Mutating a minibinder against a Rugosimonospora extradiol dioxygenase

The target is an extradiol dioxygenase from Rugosimonospora, or possibly one domain of it: MVDLKLYGIRLRVNEPGRPFRFYRDAMGLTSRAGREDEEFALFVDSEGTGVELVSHREDRQDAAQGRPADHTTLIFDTTNVHDKLSALREWGAEVVDEPTDIVPLGVRIARLRDPAGNLIELRQKLT

The starting design is a 70-residue minibinder: SPYEGIAERFKTPEEALANIENVVDAKKKFGLSYDMQLFLKHAIPYLKEQLKNSSPSVRKKAAELLSQIQ

Here is the predicted structure of the unmutated complex.
Amino acid sequence: MVDLKLYGIRLRVNEPGRPFRFYRDAMGLTSRAGREDEEFALFVDSEGTGVELVSHREDRQDAAQGRPADHTTLIFDTTNVHDKLSALREWGAEVVDEPTDIVPLGVRIARLRDPAGNLIELRQKLT
Amino acid sequence: SPYEGIAERFKTPEEALANIENVVDAKKKFGLSYDMQLFLKHAIPYLKEQLKNSSPSVRKKAAELLSQIQ
């Protein structure tokens, strides 16, 4: 069985400031990247699990194609995106984006929906 | 940061801009992620310097990429 490690979730937000302050001040999560006026922020819980906030105004193409339920993405790290995606496809996963290498970042990414339609991102570090 | 040093990482401005464009295209396809955000944050000052490059095509491409990032 190919390893899956939950990295965290990515939340699509319609403005940077209020959601940032909510996760910092009300939820008490630790800010690891980004400022409250930036399009991206990363928070972590006590175990290191990530909560990413991304402003939708910078991702207009995703907003135009996304369902309302696509405001949340589950993000998993895996050692082999191709093998994992093949296995998940047999279980009814809908492939949204086939594995794509982003060479400057050293990562391979794929996106899929579970049988209920929730968005999942698989990431593989390329060495 | 593993993404600082854009000028040192790529052999020519043309190569650097092609790689920056690859990440911009990935952002359009997948949406912003931590690694993309970090890479592009370091790419912005590099692109701004390329606005003064002697090559008109490099200047034009740098301006196009900046408008897509900012």

On one side of the target's site, Pro104 and Leu105 form a hydrophobic helical patch beside strands bearing Asp97, Thr100, Ile102, Ile109 and Arg111. The other side includes Arg10, Ala33, Glu39, Phe40 and Leu42. The binder meets these with its first two helices, the loop between them and its N-terminal loop.

All structures and outcomes here are computed, with nothing measured in the lab. Each variant is made from and compared with the baseline, the best design so far, and its mutations carry forward only if it ranks better.

The first variant is A26F, in helix 1, where the binder's alanine rests against target Ile102. It ranks worse. The phenylalanine reaches target Thr100 as well as Ile102, but binder Lys29 loses its contact with target Asp97 and its hydrogen bond to Thr100. The ring probably crowds the lysine out.

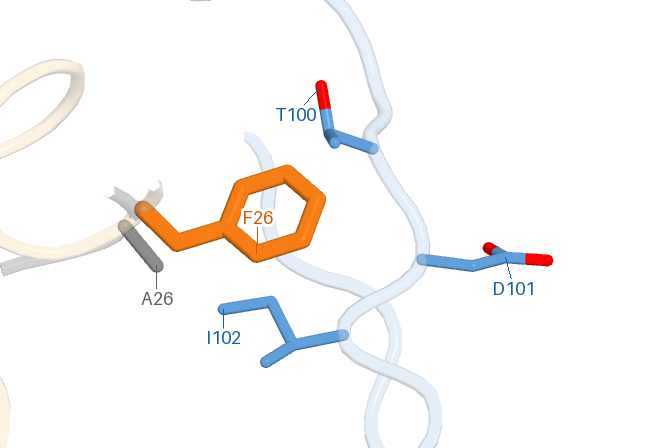
A26F beside target Thr100, Asp101 and Ile102, with the old side chain gray, the new one orange and target residues blue. These views use one predicted model apiece and draw its polar contacts as dashes; the text counts only contacts that most of the models share.

K27Q and F39M come together. Binder Lys27 only grazes target Glu39 and Asp59, while binder Phe39, in helix 2, lies against target Pro104 and Leu105. The modelled interface deteriorates sharply. The glutamine makes no lasting contact, the methionine keeps only Leu105, and binder Leu32 comes away from target Glu39 and Phe40. A flexible chain may cover the helical patch less well than a ring, though either mutation could contribute.

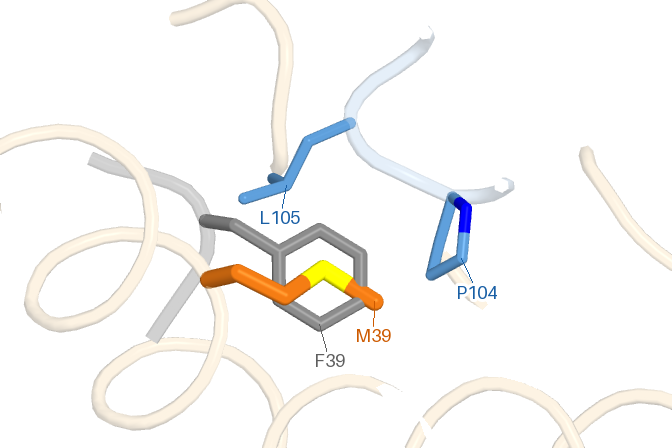
F39M with target Pro104 and Leu105.

Y3W and A26V replace a loop tyrosine touching target Leu105 and the alanine on target Ile102. The pair is predicted to be deleterious. The valine still meets Ile102, but the tryptophan has no stable partner, and a new salt bridge between binder Asp35 and target Arg123 does not compensate. Losing the tyrosine contact and adding bulk at position 26 are both plausible costs.

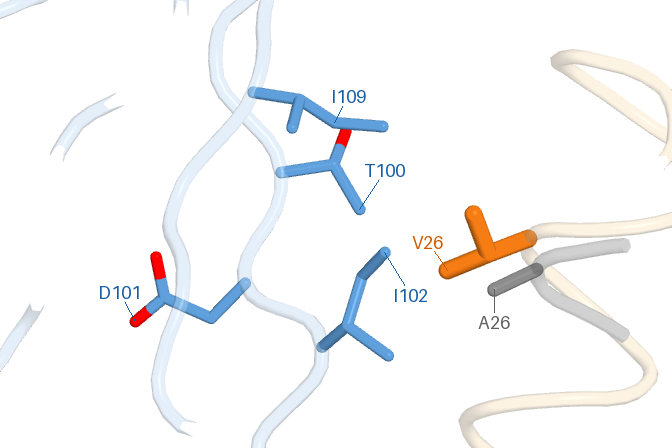
A26V among target Thr100, Asp101, Ile102 and Ile109.

Y34F removes the hydroxyl from a helix 2 tyrosine that sits on target Ala33, Phe40 and Leu42. This variant is expected to be a weaker binder. The ring keeps those neighbours and adds target Glu52, while binder Leu32 loses touch with target Glu39. The contacts do not clearly explain the preference for the hydroxyl.

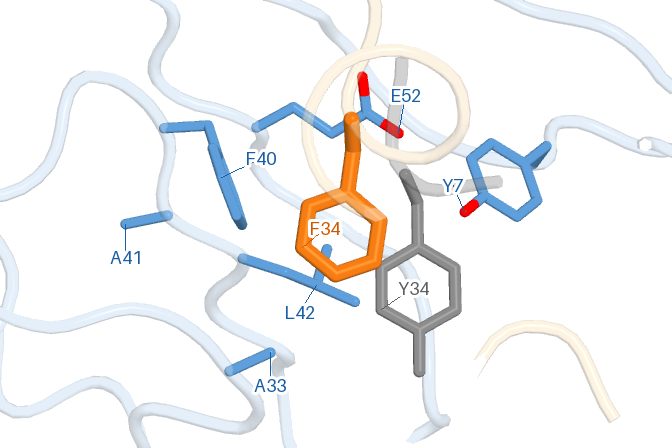
Y34F surrounded by target Ala33, Phe40, Leu42 and Glu52.

F30Y adds a hydroxyl to a helix 1 ring nestled among target Asp97, Thr100, Ile102, Ile109 and Arg111. It ranks far worse. The tyrosine hydrogen-bonds to Thr100 and the backbone of Ile109, but gives up the Ile102 contact and the hydrogen bond from its own backbone to Arg111. Accommodating the hydroxyl seems to pull the residue out of a snug fit.

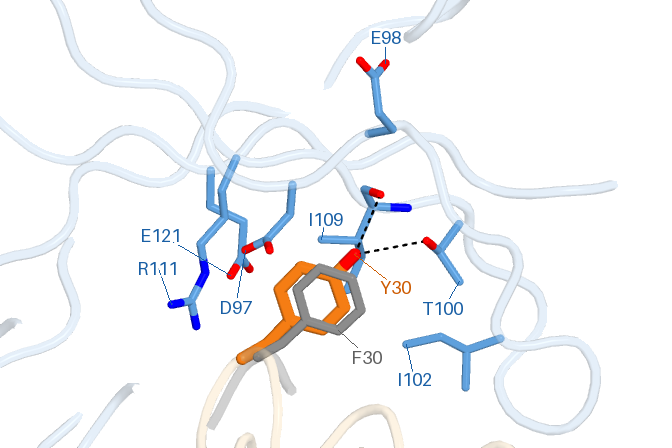
F30Y amid target Asp97, Thr100, Ile102, Ile109 and Arg111.

The next variant combines L32K and M36E. Binder Leu32, between the helices, touches target Glu39 and Phe40 and hydrogen-bonds through its backbone to target Arg10; binder Met36 brushes target Ile102 and Leu105. The combination is predicted to be strongly deleterious. The lysine forms a salt bridge with Glu39 and reaches target Val54 and Ser55, but leaves Phe40 and Arg10. The glutamate lies against Leu105. Putting charges against hydrophobic surface likely costs more than the salt bridge returns.

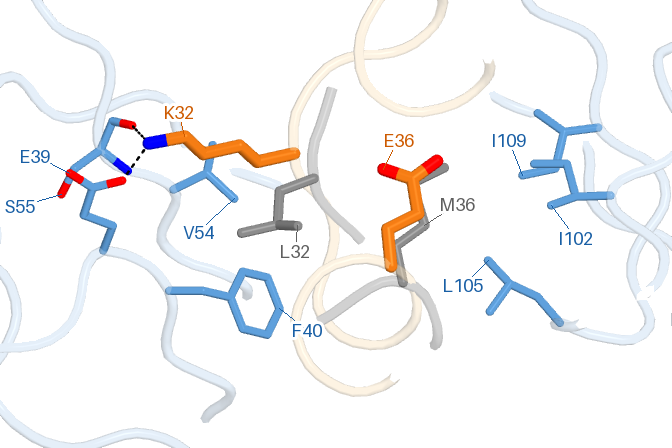
L32K and M36E with target Glu39, Phe40, Val54, Ser55 and Leu105.

R9M is paired with K41F. Binder Arg9 leans on target Pro104 and hydrogen-bonds to its backbone, whereas binder Lys41 hardly reaches target Glu38. The modelled interface deteriorates. The methionine only skims Pro104, and the phenylalanine finds no consistent contact. The looser hold on Pro104 may be responsible, but neither mutation is tested alone.

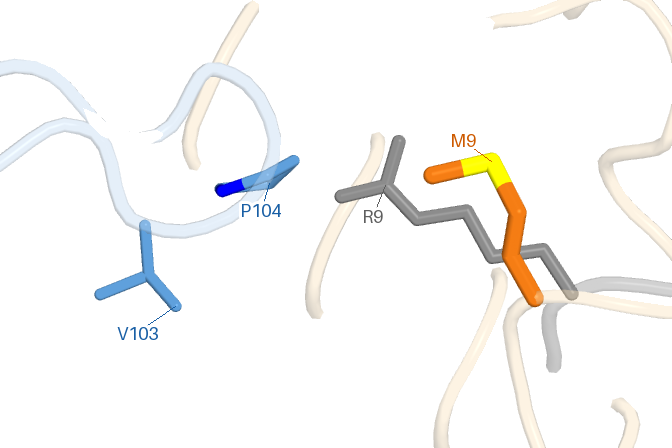
R9M next to target Val103 and Pro104.

K27R keeps the charge of the lysine lying at the fringe of target Glu39 and Asp59. It is predicted to be neutral, and the baseline stays. The arginine sits near target Arg57, and binder Lys41 now lies near target Arg35. These like-charge approaches appear to matter little, perhaps because solvent screens them.

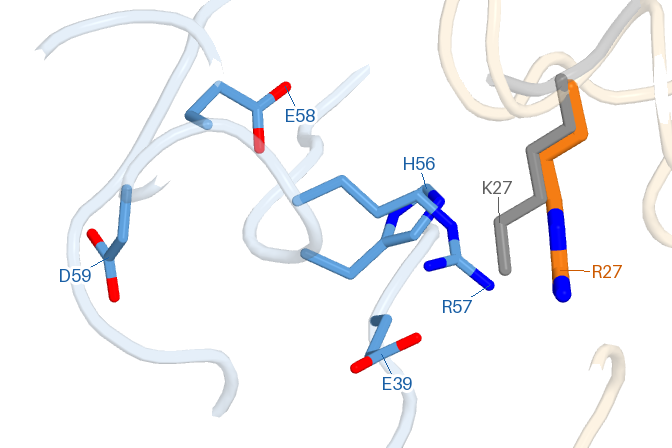
K27R near target Glu39, Arg57 and Asp59.

Q37T and F39L alter helix 2, where the glutamine contacts target Phe40 and the phenylalanine covers target Pro104 and Leu105. The result is expected to be a much weaker binder. Both new residues keep those partners, and binder Asp35 gains a salt bridge with target Arg123, so the contacts alone do not account for the drop. The smaller side chains may fill the space less completely.

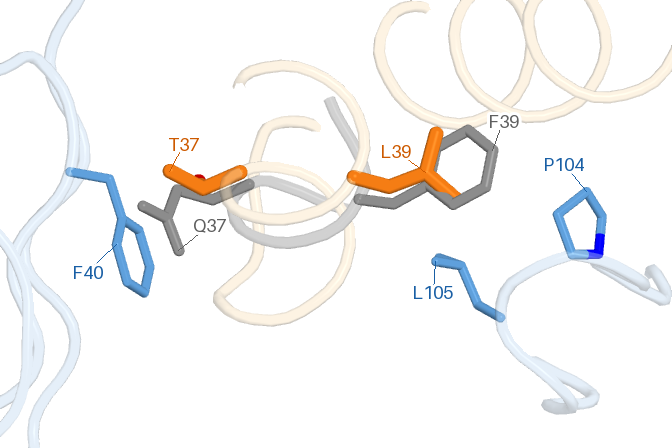
Q37T and F39L with target Phe40, Pro104 and Leu105.

Y3W now accompanies F30L, changing the tyrosine on target Leu105 and the ring lodged by target Ile102, Ile109 and Arg111. The variant ranks worse. Again the tryptophan fails to settle on the target. The leucine retains most of the ring's contacts but, like tyrosine at this position, misses Ile102. Either loss could underlie the result.

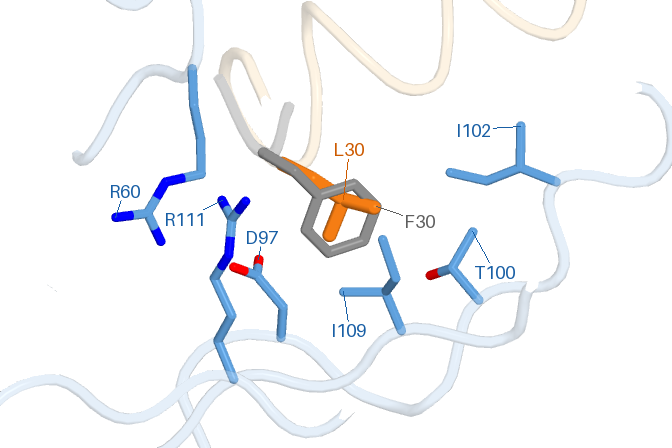
F30L among target Asp97, Thr100, Ile102, Ile109 and Arg111.

Q37Y puts an aromatic ring in place of the glutamine touching target Phe40. The modelled interface improves greatly, and this variant becomes the baseline. The tyrosine keeps Phe40, extends to target Gly34 and Glu38, and hydrogen-bonds to Glu38. A broad ring with a polar tip likely suits this spot, where an aromatic surface borders an acidic loop. The gain comes even though binder Lys29 loses its hydrogen bond to target Thr100.

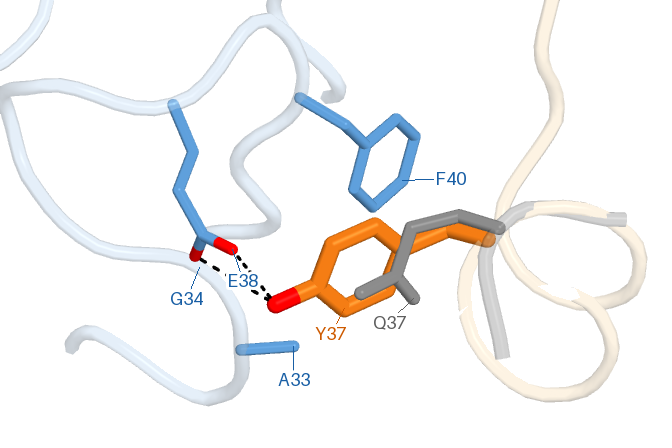
Q37Y beside target Ala33, Gly34, Glu38 and Phe40.

On the Q37Y baseline, L32I and F39I replace the leucine at target Arg10, Glu39 and Phe40 and the ring on target Pro104 and Leu105. Together they are predicted to be deleterious. Binder Ile32 adds target Val54 but lacks the backbone hydrogen bond to Arg10, and binder Ile39 loses Pro104. Branching close to the backbone may fit poorly at either position.

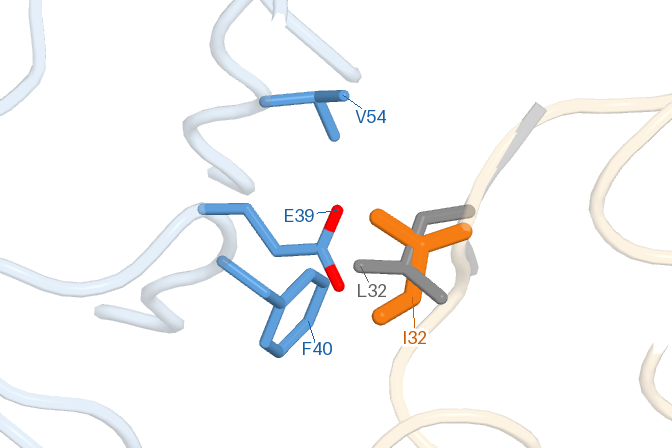
L32I with target Glu39, Phe40 and Val54.

Q70E changes the binder's C-terminal residue, which has no regular contact with the target. It ranks about level with the baseline and is not kept. The glutamate also stays clear of the target, presumably leaving the added charge with little to act on.

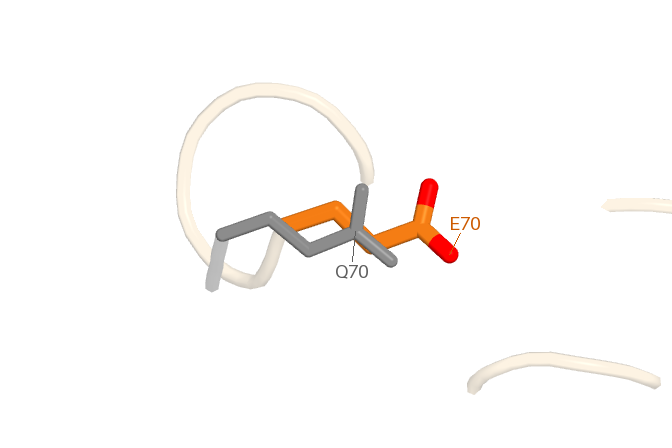
Q70E, with no target residue near enough to be drawn.

F39L, this time alone, swaps the ring on target Pro104 and Leu105 for a smaller aliphatic group. The variant is expected to bind more weakly. The leucine touches both residues, but binder Tyr3 loses the hydrogen bond it makes in this baseline to the backbone of target Leu105. The ring may both cover the patch and help position that tyrosine.

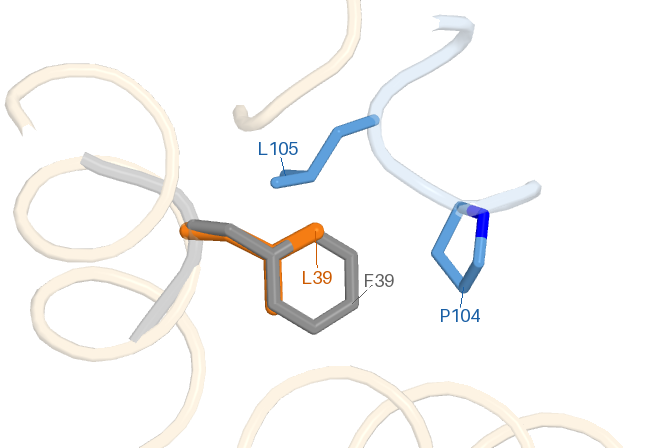
F39L against target Pro104 and Leu105.

V23L lengthens a helix 1 side chain that also meets target Pro104 and Leu105. It ranks worse. The leucine holds only Leu105, and the hydrogen bond from binder Tyr3 to that residue's backbone disappears again. There seems to be little room for extra bulk here.

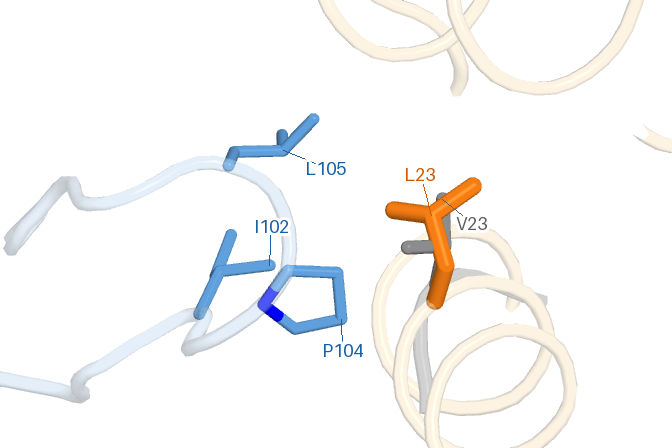
V23L near target Ile102, Pro104 and Leu105.

V23G and L32F remove the valine side chain from target Pro104 and Leu105 and enlarge the leucine on target Glu39 and Phe40. The pair is predicted to be beneficial and joins Q37Y in the baseline. Binder Phe32 keeps the leucine's contacts, including the backbone hydrogen bond to target Arg10, and adds target Val54. The glycine scarcely meets the target, but binder Pro2 and Met36 now touch target Leu105, with Pro2 also reaching target Gly106. Losses include binder Arg9's hydrogen bond to target Pro104 and a salt bridge from binder Lys27 to target Glu39. The gain could come from the larger ring, from repacking around Leu105, or from both.

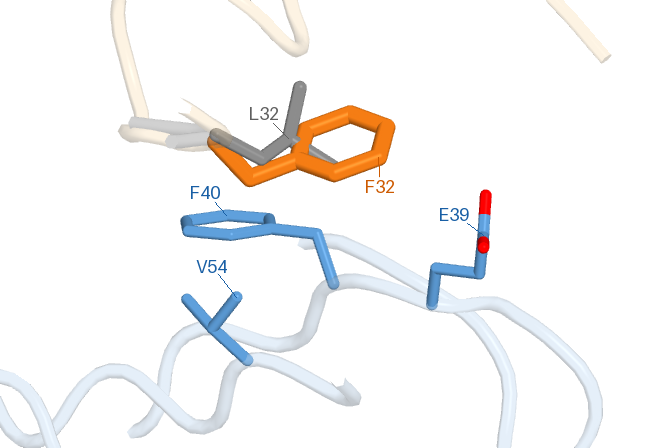
L32F alongside target Glu39, Phe40 and Val54.

S33H is combined with F39L. The loop serine lightly contacts target Arg10, Phe40, Glu52 and Leu105, and the phenylalanine still covers target Pro104 and Leu105. The variant ranks far worse. It cannot be placed reliably on the target, so there are no new contacts to interpret. Histidine may be too large for the serine's space, compounding the cost seen earlier for F39L.

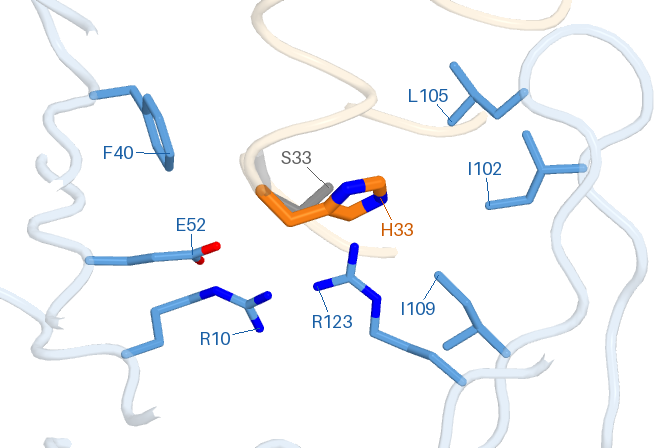
S33H with target Arg10, Phe40, Glu52 and Leu105.

F39I by itself puts a beta-branched residue in place of the ring on target Pro104 and Leu105. The modelled interface deteriorates severely. The isoleucine retains only Leu105, and binder Pro2, Asn19 and Phe30 lose target Gly106, Pro104 and Ile102, respectively. Some contacts form elsewhere, but such scattered losses suggest that the ring helps seat this whole side of the binder.

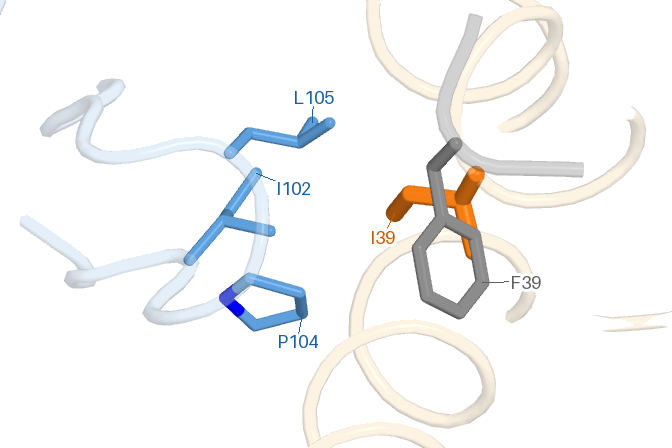
F39I beside target Ile102, Pro104 and Leu105.

The best design overall carries V23G, L32F and Q37Y, ranks far better than the start and has a confidently predicted interface: SPYEGIAERFKTPEEALANIENGVDAKKKFGFSYDMYLFLKHAIPYLKEQLKNSSPSVRKKAAELLSQIQ

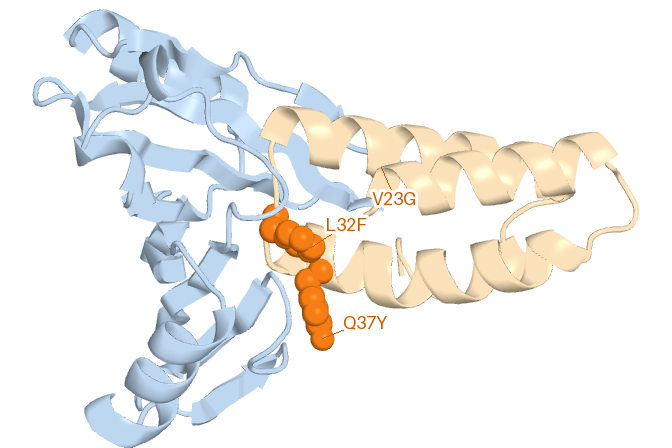
The whole final complex, with the target pale blue, the binder pale orange and side chains that differ from the start as orange spheres.

The predictions favor a binder that meets this target with well-fitted aromatic side chains. Binder Phe30 suits the pocket around target Ile102, Ile109 and Arg111, and binder Phe39 suits target Pro104 and Leu105. Around target Phe40, the preferred set is tyrosine at binder position 34, tyrosine at 37 to reach target Glu38, and phenylalanine at 32 with its backbone bonded to target Arg10. Q37Y is the only gain isolated to one mutation; L32F and V23G are supported only as a pair.

Around these rings, the predictions favor small residues at binder positions 23 and 26 and, on evidence from paired mutations, keeping binder Tyr3 and Ser33. Conservative changes at 27 and 70 make little difference. The changes to avoid are aliphatic replacements at 39, adding a hydroxyl at 30 or removing it at 34, extra bulk at 23 or 26, and probably charges at 32 and 36, where the binder faces hydrophobic parts of the target.